Designing a minibinder for a bacterial response regulator

The target is a bacterial response regulator, or possibly one domain of it.

Target sequence: MTSEAKRILVIEDDQQVRKLFQVKLSRLGYVVDEASDGNEGLSSCQKNRYDLVITDLVMPEKEGIETIIELKKDYSDIKIIAISGGGRLDPSNYLNIAKKLGANRVFTKPVEWDQMIEAVEKLTSEA

Starting binder sequence: SPAAYAIIMKLLRIRIKYARYEGVDRYFNIFSKITLAYLNGEISEEEAERQLRRYEREMEEEIRRQ

Structure prediction before any mutation:
Amino acid sequence: MTSEAKRILVIEDDQQVRKLFQVKLSRLGYVVDEASDGNEGLSSCQKNRYDLVITDLVMPEKEGIETIIELKKDYSDIKIIAISGGGRLDPSNYLNIAKKLGANRVFTKPVEWDQMIEAVEKLTSEA
Amino acid sequence: SPAAYAIIMKLLRIRIKYARYEGVDRYFNIFSKITLAYLNGEISEEEAERQLRRYEREMEEEIRRQ
């Protein structure tokens, strides 16, 4: 008897970054859904159960910190990876705030893929 | 907590309100540092709100001088 594939939601407004995550994680056997902003991501969570959400913190319509707050309110055990490093802001304080709010791991951009994959494997096995 | 939520939402609203202005990035770093200090228990809710208001005013003065 085989386990069901783990399901991951990627929330990222940059299409190329979002596609890179989708390609890399799908090749590892994960079922990957995409969202281009936090509102779309939250809508996806209403339709599907995800073992892991990967979200960018800085997005135009709804900041990822707000998305994390809403995810943890409705899905207290959901696993979250937060990423940031784009734009004008020093990302370190934002990543630390994300951790305080319930992100299980945080990364700066550009992402170190071996470390990202290790985190994904660990967090989805704990889900 | 409701207080933590209120402080975080104030940070996010300030960022949105002033996102289009150049030369004010140091204030956004100050705002996030204050918020983190509150979340770490280093300052009270009242102190965090006071400091956010103070630096928001300073940022607004800087924008007006441009």

All structures here are computed, and each verdict on binding rests on a predicted interface rather than a measurement.

Trial 1. What do Phe28Leu, Lys33Arg and Leu39Gln do to the starting binder? Phe28 rests on target Leu89, Lys33 grazes target Asn93, and Leu39 lies against target Ile97 and Lys100. Prediction: The variant ranks far lower, with no reliable docking. Polar glutamine may be a poor partner for Ile97, but the three effects cannot be separated. The starting design remains the current lead.

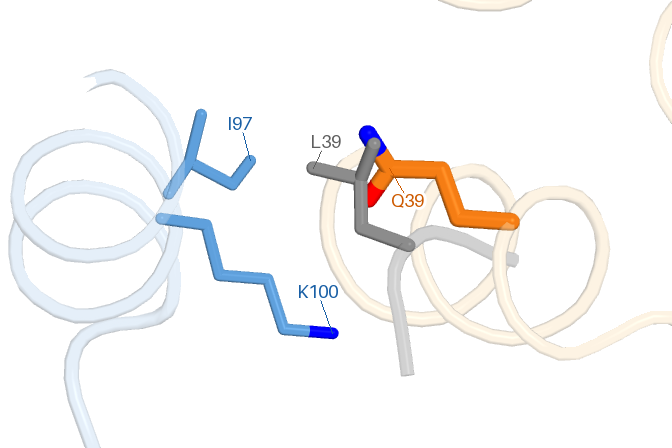
Leu39Gln beside target Ile97 and Lys100, with the old side chain gray, the new one orange and target residues blue. Dashes in these pictures mark polar contacts in a single prediction; some don't hold up in repeat predictions, and the text doesn't count them.

Trial 2. How does the binder fare with Ile8Val and Leu36Gln? Ile8 contacts target Leu101, while Leu36 sits against target Asn93, Asn96 and Ile97. Prediction: Predicted binding is sharply reduced, and the complex has no dependable arrangement. One mutation shortens a hydrophobic contact and the other makes one polar, so either could be responsible. Neither is kept.

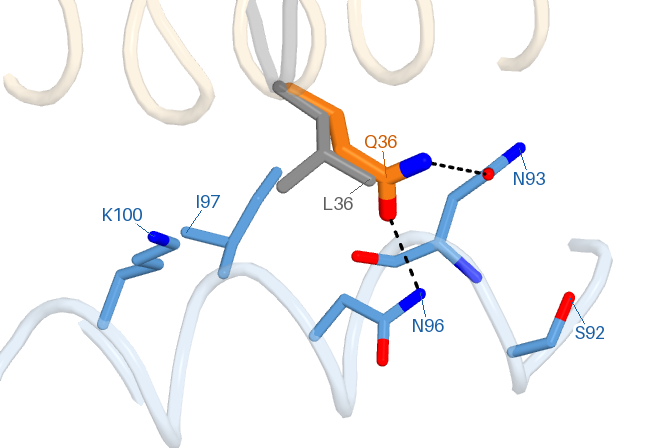
Leu36Gln with target Asn93, Asn96 and Ile97.

Trial 3. Does Glu62Ala matter? The binder's Glu62, in helix 3, has no lasting contact with the target. Prediction: The ranking is essentially unchanged. Alanine makes no steady contact either, so this charge seems to contribute little. The current lead stays.

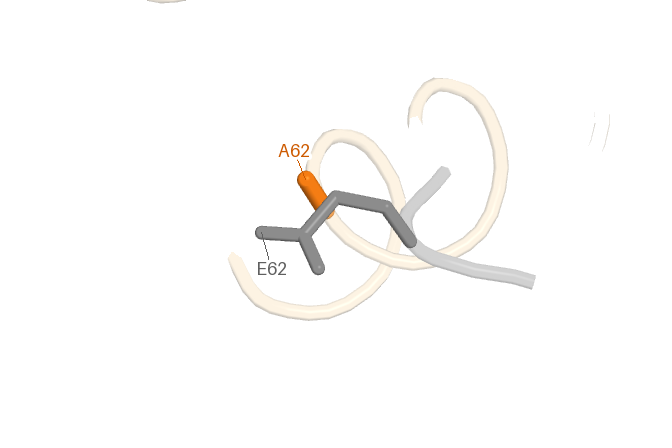
Glu62Ala, with no target residue near enough to draw.

Trial 4. What comes of Phe28Leu with Ala37Gln? Both are in helix 2, where Phe28 meets target Leu89 and Ala37 has no regular partner. Prediction: This pair ranks higher and becomes the current lead. Leu28 keeps the Leu89 contact, and Gln37 forms no stable one. The smaller leucine may fit more comfortably, though the contacts do not explain the gain or assign it to either mutation.

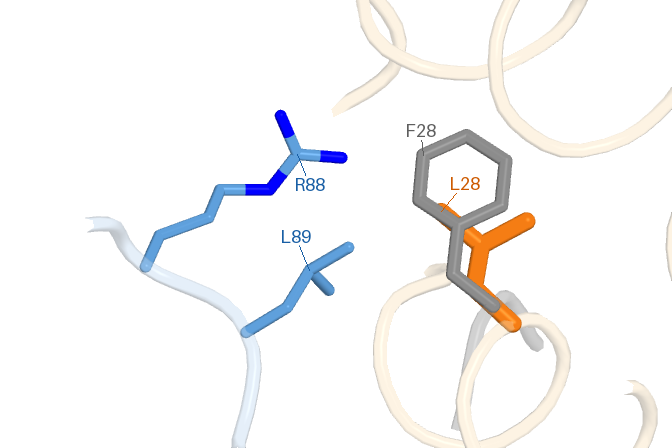
Phe28Leu near target Arg88 and Leu89.

Trial 5. What does Ser32Asp do? In the current lead, Ser32 of helix 2 only brushes target Asn93, Tyr94 and Ile97. Prediction: Predicted binding is improved, and the mutation is carried forward. Asp32 settles against Tyr94, and binder Arg15 recovers the salt bridge to target Glu63 seen in the starting design. A short, polar side chain with slightly more bulk than serine may help seat both helices.

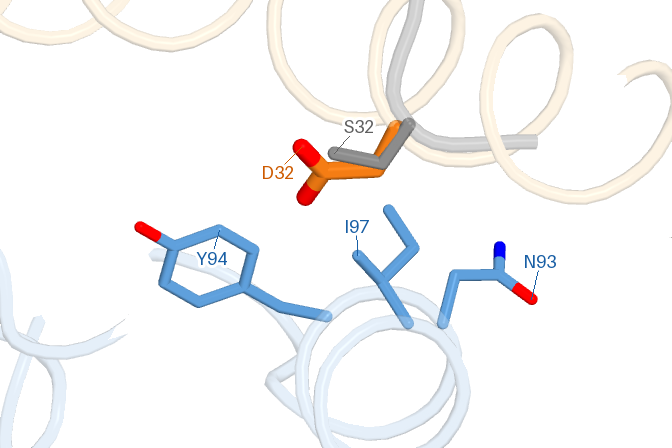
Ser32Asp with target Asn93, Tyr94 and Ile97.

Trial 6. What follows from Ile8Val, Lys10Ile and Arg53Glu? Ile8 in helix 1 leans on target Leu101; Lys10 and Arg53 have no consistent target contacts. Prediction: The design ranks higher, and all three mutations enter the current lead. Val8 reaches target Ile69 as well as Leu101, perhaps because its smaller size lets the helix nestle closer. Ile10 and Glu53 gain no partners, but may still share the credit. Valine's acceptance here casts suspicion on Leu36Gln in trial 2.

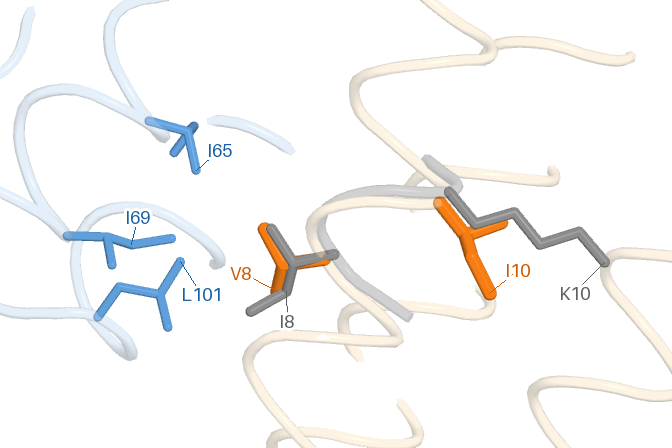
Ile8Val and Lys10Ile, shown with target Ile65, Ile69 and Leu101.

Trial 7. Where do Arg15Tyr, Asp25Lys and Leu36Gln leave the design? Arg15 forms a salt bridge with target Glu63 and lies on Tyr94. Asp25 forms one with target Arg88 and touches Leu89, while Leu36 covers target Asn93, Asn96 and Ile97. Prediction: It ranks far lower, and no trustworthy complex emerges. Giving up both charge pairs along with a hydrophobic contact is probably too much at once. The mutations are discarded.

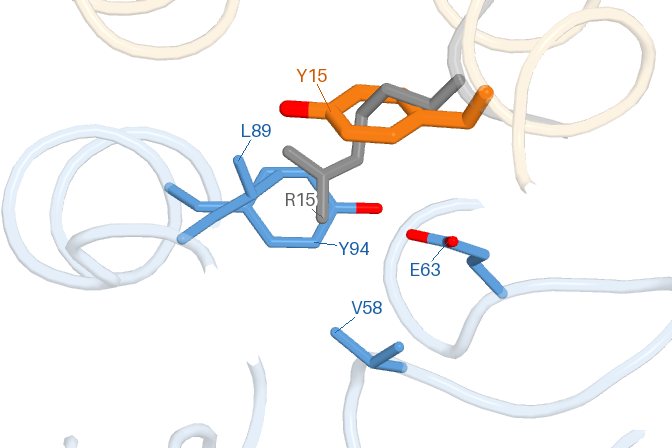
Arg15Tyr, overlaid on the earlier design's pose, with target Val58, Glu63, Leu89 and Tyr94.

Trial 8. What does Asp25Lys do alone? Asp25, in helix 2, pairs with target Arg88 and adjoins Leu89. Prediction: Predicted binding is greatly reduced, so aspartate stays. Lys25 lies against target Gly87 and Leu89, and Arg88 pairs with binder Asp32 instead. Binder Leu12 and Arg15 both lose target Tyr94. Reversing the charge probably repels Arg88 and unsettles the surrounding interface.

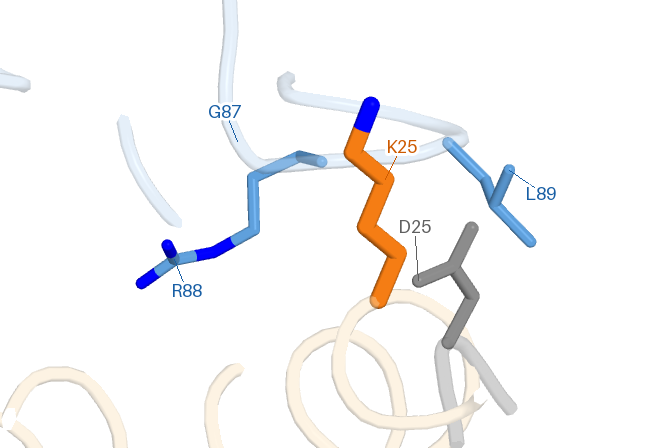
Asp25Lys beside target Gly87, Arg88 and Leu89.

Trial 9. How do Arg15Phe, Leu28Phe and Asp32Gln compare with the current lead? Arg15 bridges to target Glu63, both it and Asp32 touch target Tyr94, and Leu28 meets target Leu89. Prediction: The combination ranks much lower and is dropped. Phe15 contacts target Met59, Pro60 and Tyr94 but cannot form a salt bridge. Phe28 retains Leu89, while Gln32 moves to target Asn93 and Ile97. Binder Met9 loses target Glu66, and binder Ile16 loses Glu61 and Glu63. The added nonpolar contacts apparently fail to compensate, though no single cause is isolated.

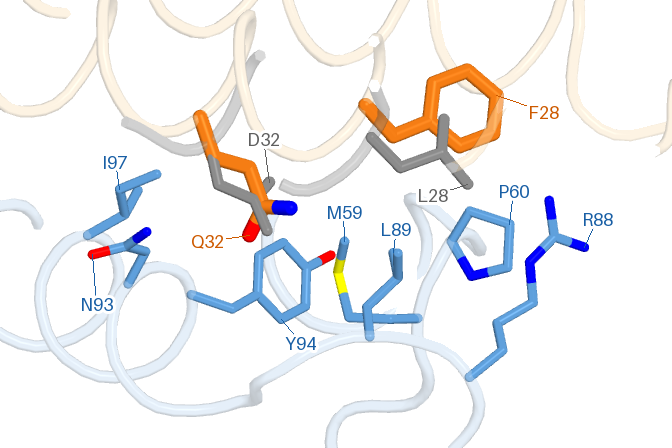
Asp32Gln and Leu28Phe with target Leu89, Asn93, Tyr94 and Ile97.

Trial 10. What is the effect of Asp25Asn, Leu28Met and Asp32Glu? Along helix 2, Asp25 pairs with target Arg88, Leu28 sits on target Leu89, and Asp32 meets target Tyr94. Prediction: Predicted binding is reduced by a wide margin, and none is retained. Asn25 and Met28 scarcely reach the target. Glu32 touches Tyr94 and Ile97 and takes over the Arg88 salt bridge, while binder Ala19 loses its backbone hydrogen bond to that arginine. As in trial 8, pairing Arg88 with position 32 seems a poor substitute for pairing it with position 25.

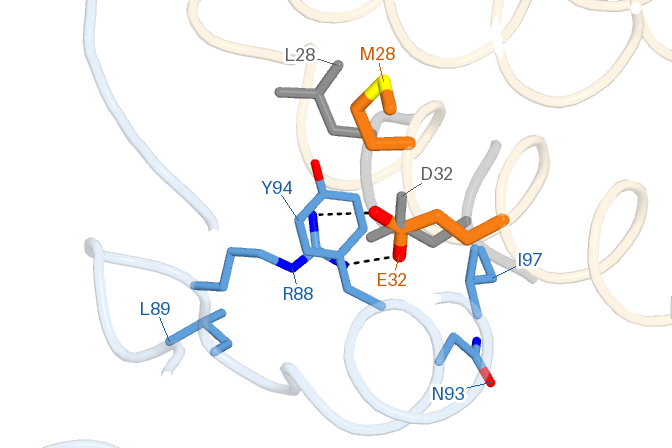
Asp32Glu and Leu28Met near target Arg88, Leu89, Tyr94 and Ile97.

Trial 11. How does Asp32Ile fare by itself? Asp32 lies against target Tyr94. Prediction: Isoleucine ranks far lower, leaving the current lead in place. It touches target Leu89, Asn93 and Tyr94, yet binder Ile16 loses target Glu61 and Glu63, and binder Asp25 loses Leu89. A branched hydrophobic side chain here may shift the binder out of its preferred seat.

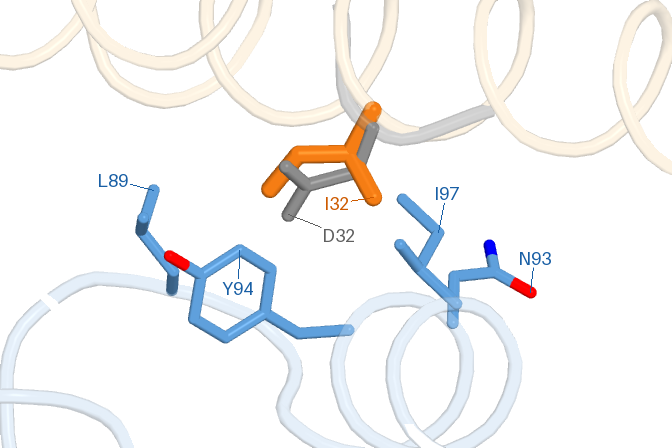
Asp32Ile among target Leu89, Asn93, Tyr94 and Ile97.

Trial 12. Do Ile30Glu and Glu62Ala make a difference? Neither binder residue, in helices 2 and 3 respectively, stays in contact with the target. Prediction: Predicted binding is about the same, and they are not adopted. The replacements find no steady partners. Binder Met9 loses target Glu66, which suggests that this contact is not critical alone.

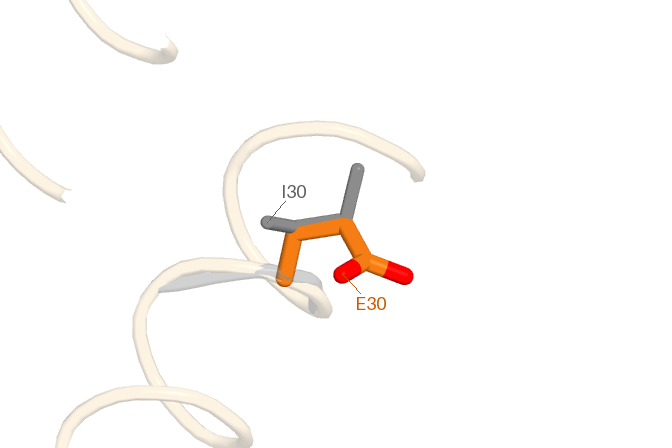
Ile30Glu, with no target residue in drawing range.

Trial 13. What happens with Tyr5Phe, Asp25Glu and Leu39Phe? Tyr5 rests on target Ile69, Asp25 engages target Arg88 and Leu89, and Leu39 meets target Ile97, Lys100 and Leu101. Prediction: The variant ranks lower and is set aside. Each replacement keeps its partners, salt bridge included, but binder Ile16 loses target Glu61 and Glu63. The longer acid or the bulkier residue at 39 might nudge the binder; the contacts do not settle which mutation matters.

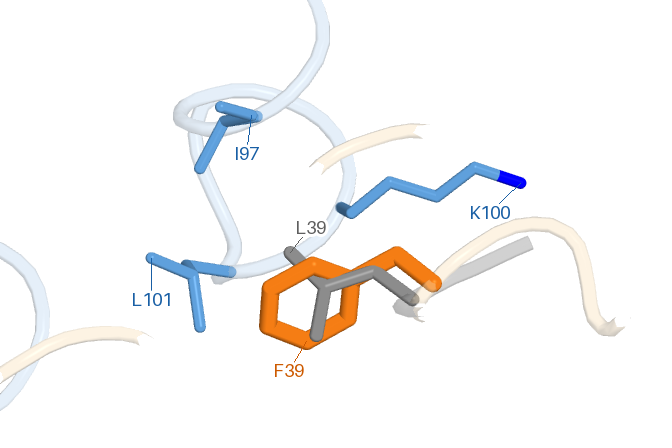
Leu39Phe against target Ile97, Lys100 and Leu101.

Trial 14. What about Pro2Gly? Pro2 sits at the start of helix 1, without a regular target partner. Prediction: The ranking hardly moves, and proline stays. Glycine has no lasting contact either, so any extra flexibility at this end appears unimportant.

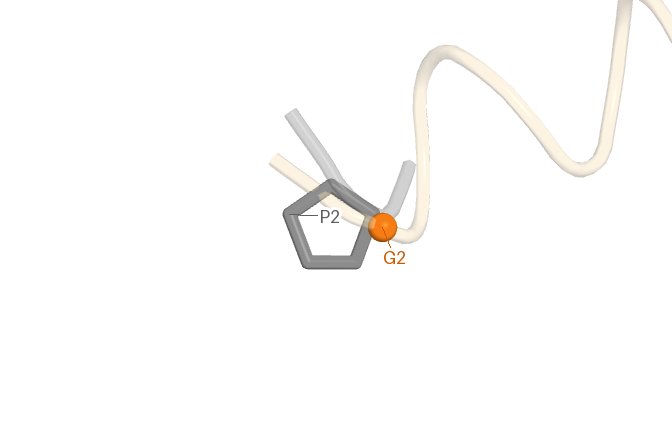
Pro2Gly, with no target residue close enough to show.

Trial 15. And if Pro2Gly comes with Ile14Leu? Like Pro2, Ile14 lies in helix 1 and holds no steady target contact. Prediction: Predicted binding is effectively unchanged, so the current lead stands. Neither new residue engages the target, and exchanging similar hydrophobic side chains at 14 probably disturbs little.

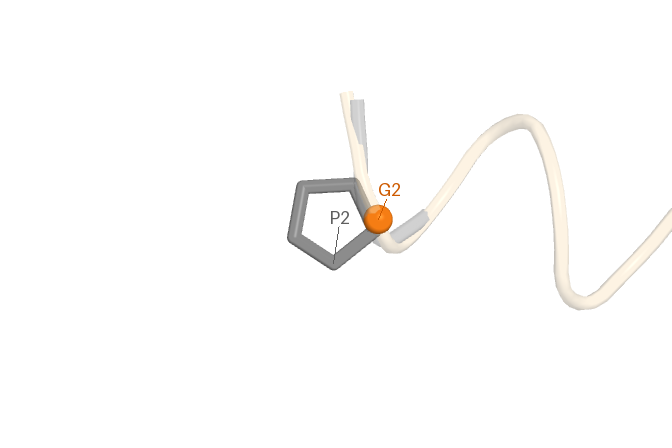
Pro2Gly in the paired variant, with no target residue near enough to appear.

Trial 16. What do Leu36Lys and Leu39Phe bring? Both leucines flank target Ile97, with Leu36 also touching target Asn93 and Asn96, and Leu39 touching Lys100 and Leu101. Prediction: The pair ranks far lower, with no credible docking, and is rejected. Phe39 was compatible with a docked complex in trial 13, making Lys36 the likelier cause. It would put a positive charge against hydrophobic Ile97 and near Lys100.

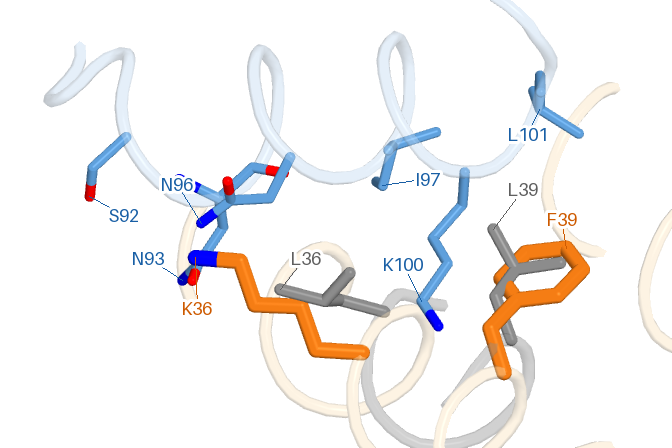
Leu39Phe and Leu36Lys, overlaid on the earlier design's pose, with target Asn93, Asn96, Ile97, Lys100 and Leu101.

Trial 17. How does the design respond to Tyr18Arg and Asn29Glu? Tyr18 skims target Arg88, and Asn29 lightly touches target Leu89, Asp90 and Asn93. Prediction: Predicted binding is steeply reduced, the pose is uncertain, and neither mutation is kept. Each places a charge near a like one, Arg18 by Arg88 and Glu29 by Asp90, so repulsion is a plausible reason.

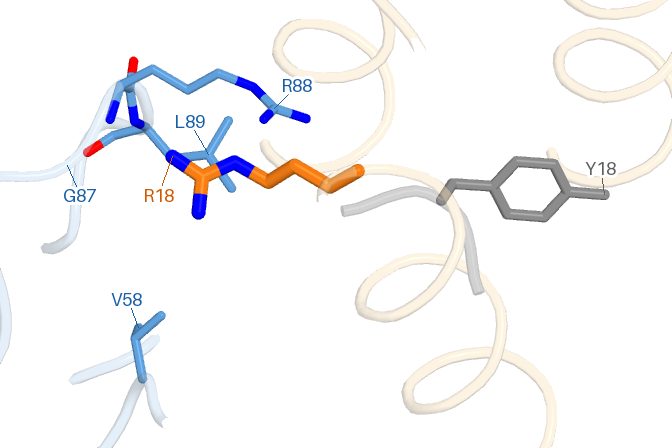
Tyr18Arg, overlaid on the earlier design's pose, with target Val58, Gly87, Arg88 and Leu89.

The best design overall comes from trial 6 and carries Ile8Val, Lys10Ile, Phe28Leu, Ser32Asp, Ala37Gln and Arg53Glu. It ranks far higher than the start, with a confidently predicted interface.

Final binder sequence: SPAAYAIVMILLRIRIKYARYEGVDRYLNIFDKITLQYLNGEISEEEAERQLERYEREMEEEIRRQ

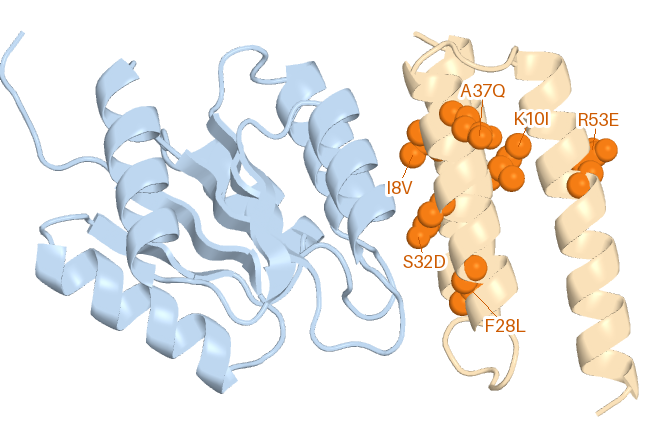
The final complex, with the target pale blue, the binder pale orange and the side chains that differ from the start as orange spheres.

What does this target want from a binder? The predictions favor hydrophobic side chains on binder helices 1 and 2. Tyr5, Val8, Leu11 and Leu12 together cover target Ile65, Ile69, Tyr94 and Leu101, while Leu28 meets target Leu89, and Leu36 and Leu39 hold target Ile97. They also favor complementary charges, with binder Arg15 facing target Glu63 and binder Asp25 facing target Arg88, which the backbone at binder positions 19 and 21 also holds. At binder position 32, short, polar aspartate does best of those tried.

The clearest things to avoid are lysine at binder position 25 and isoleucine at 32. Evidence from combined mutations also argues against polar residues at 36, aromatic ones at 15, and like charges near target Arg88 or Asp90. Binder Ile16 loses contact with target Glu61 in every lower-ranked variant that still docks, so that contact looks worth preserving.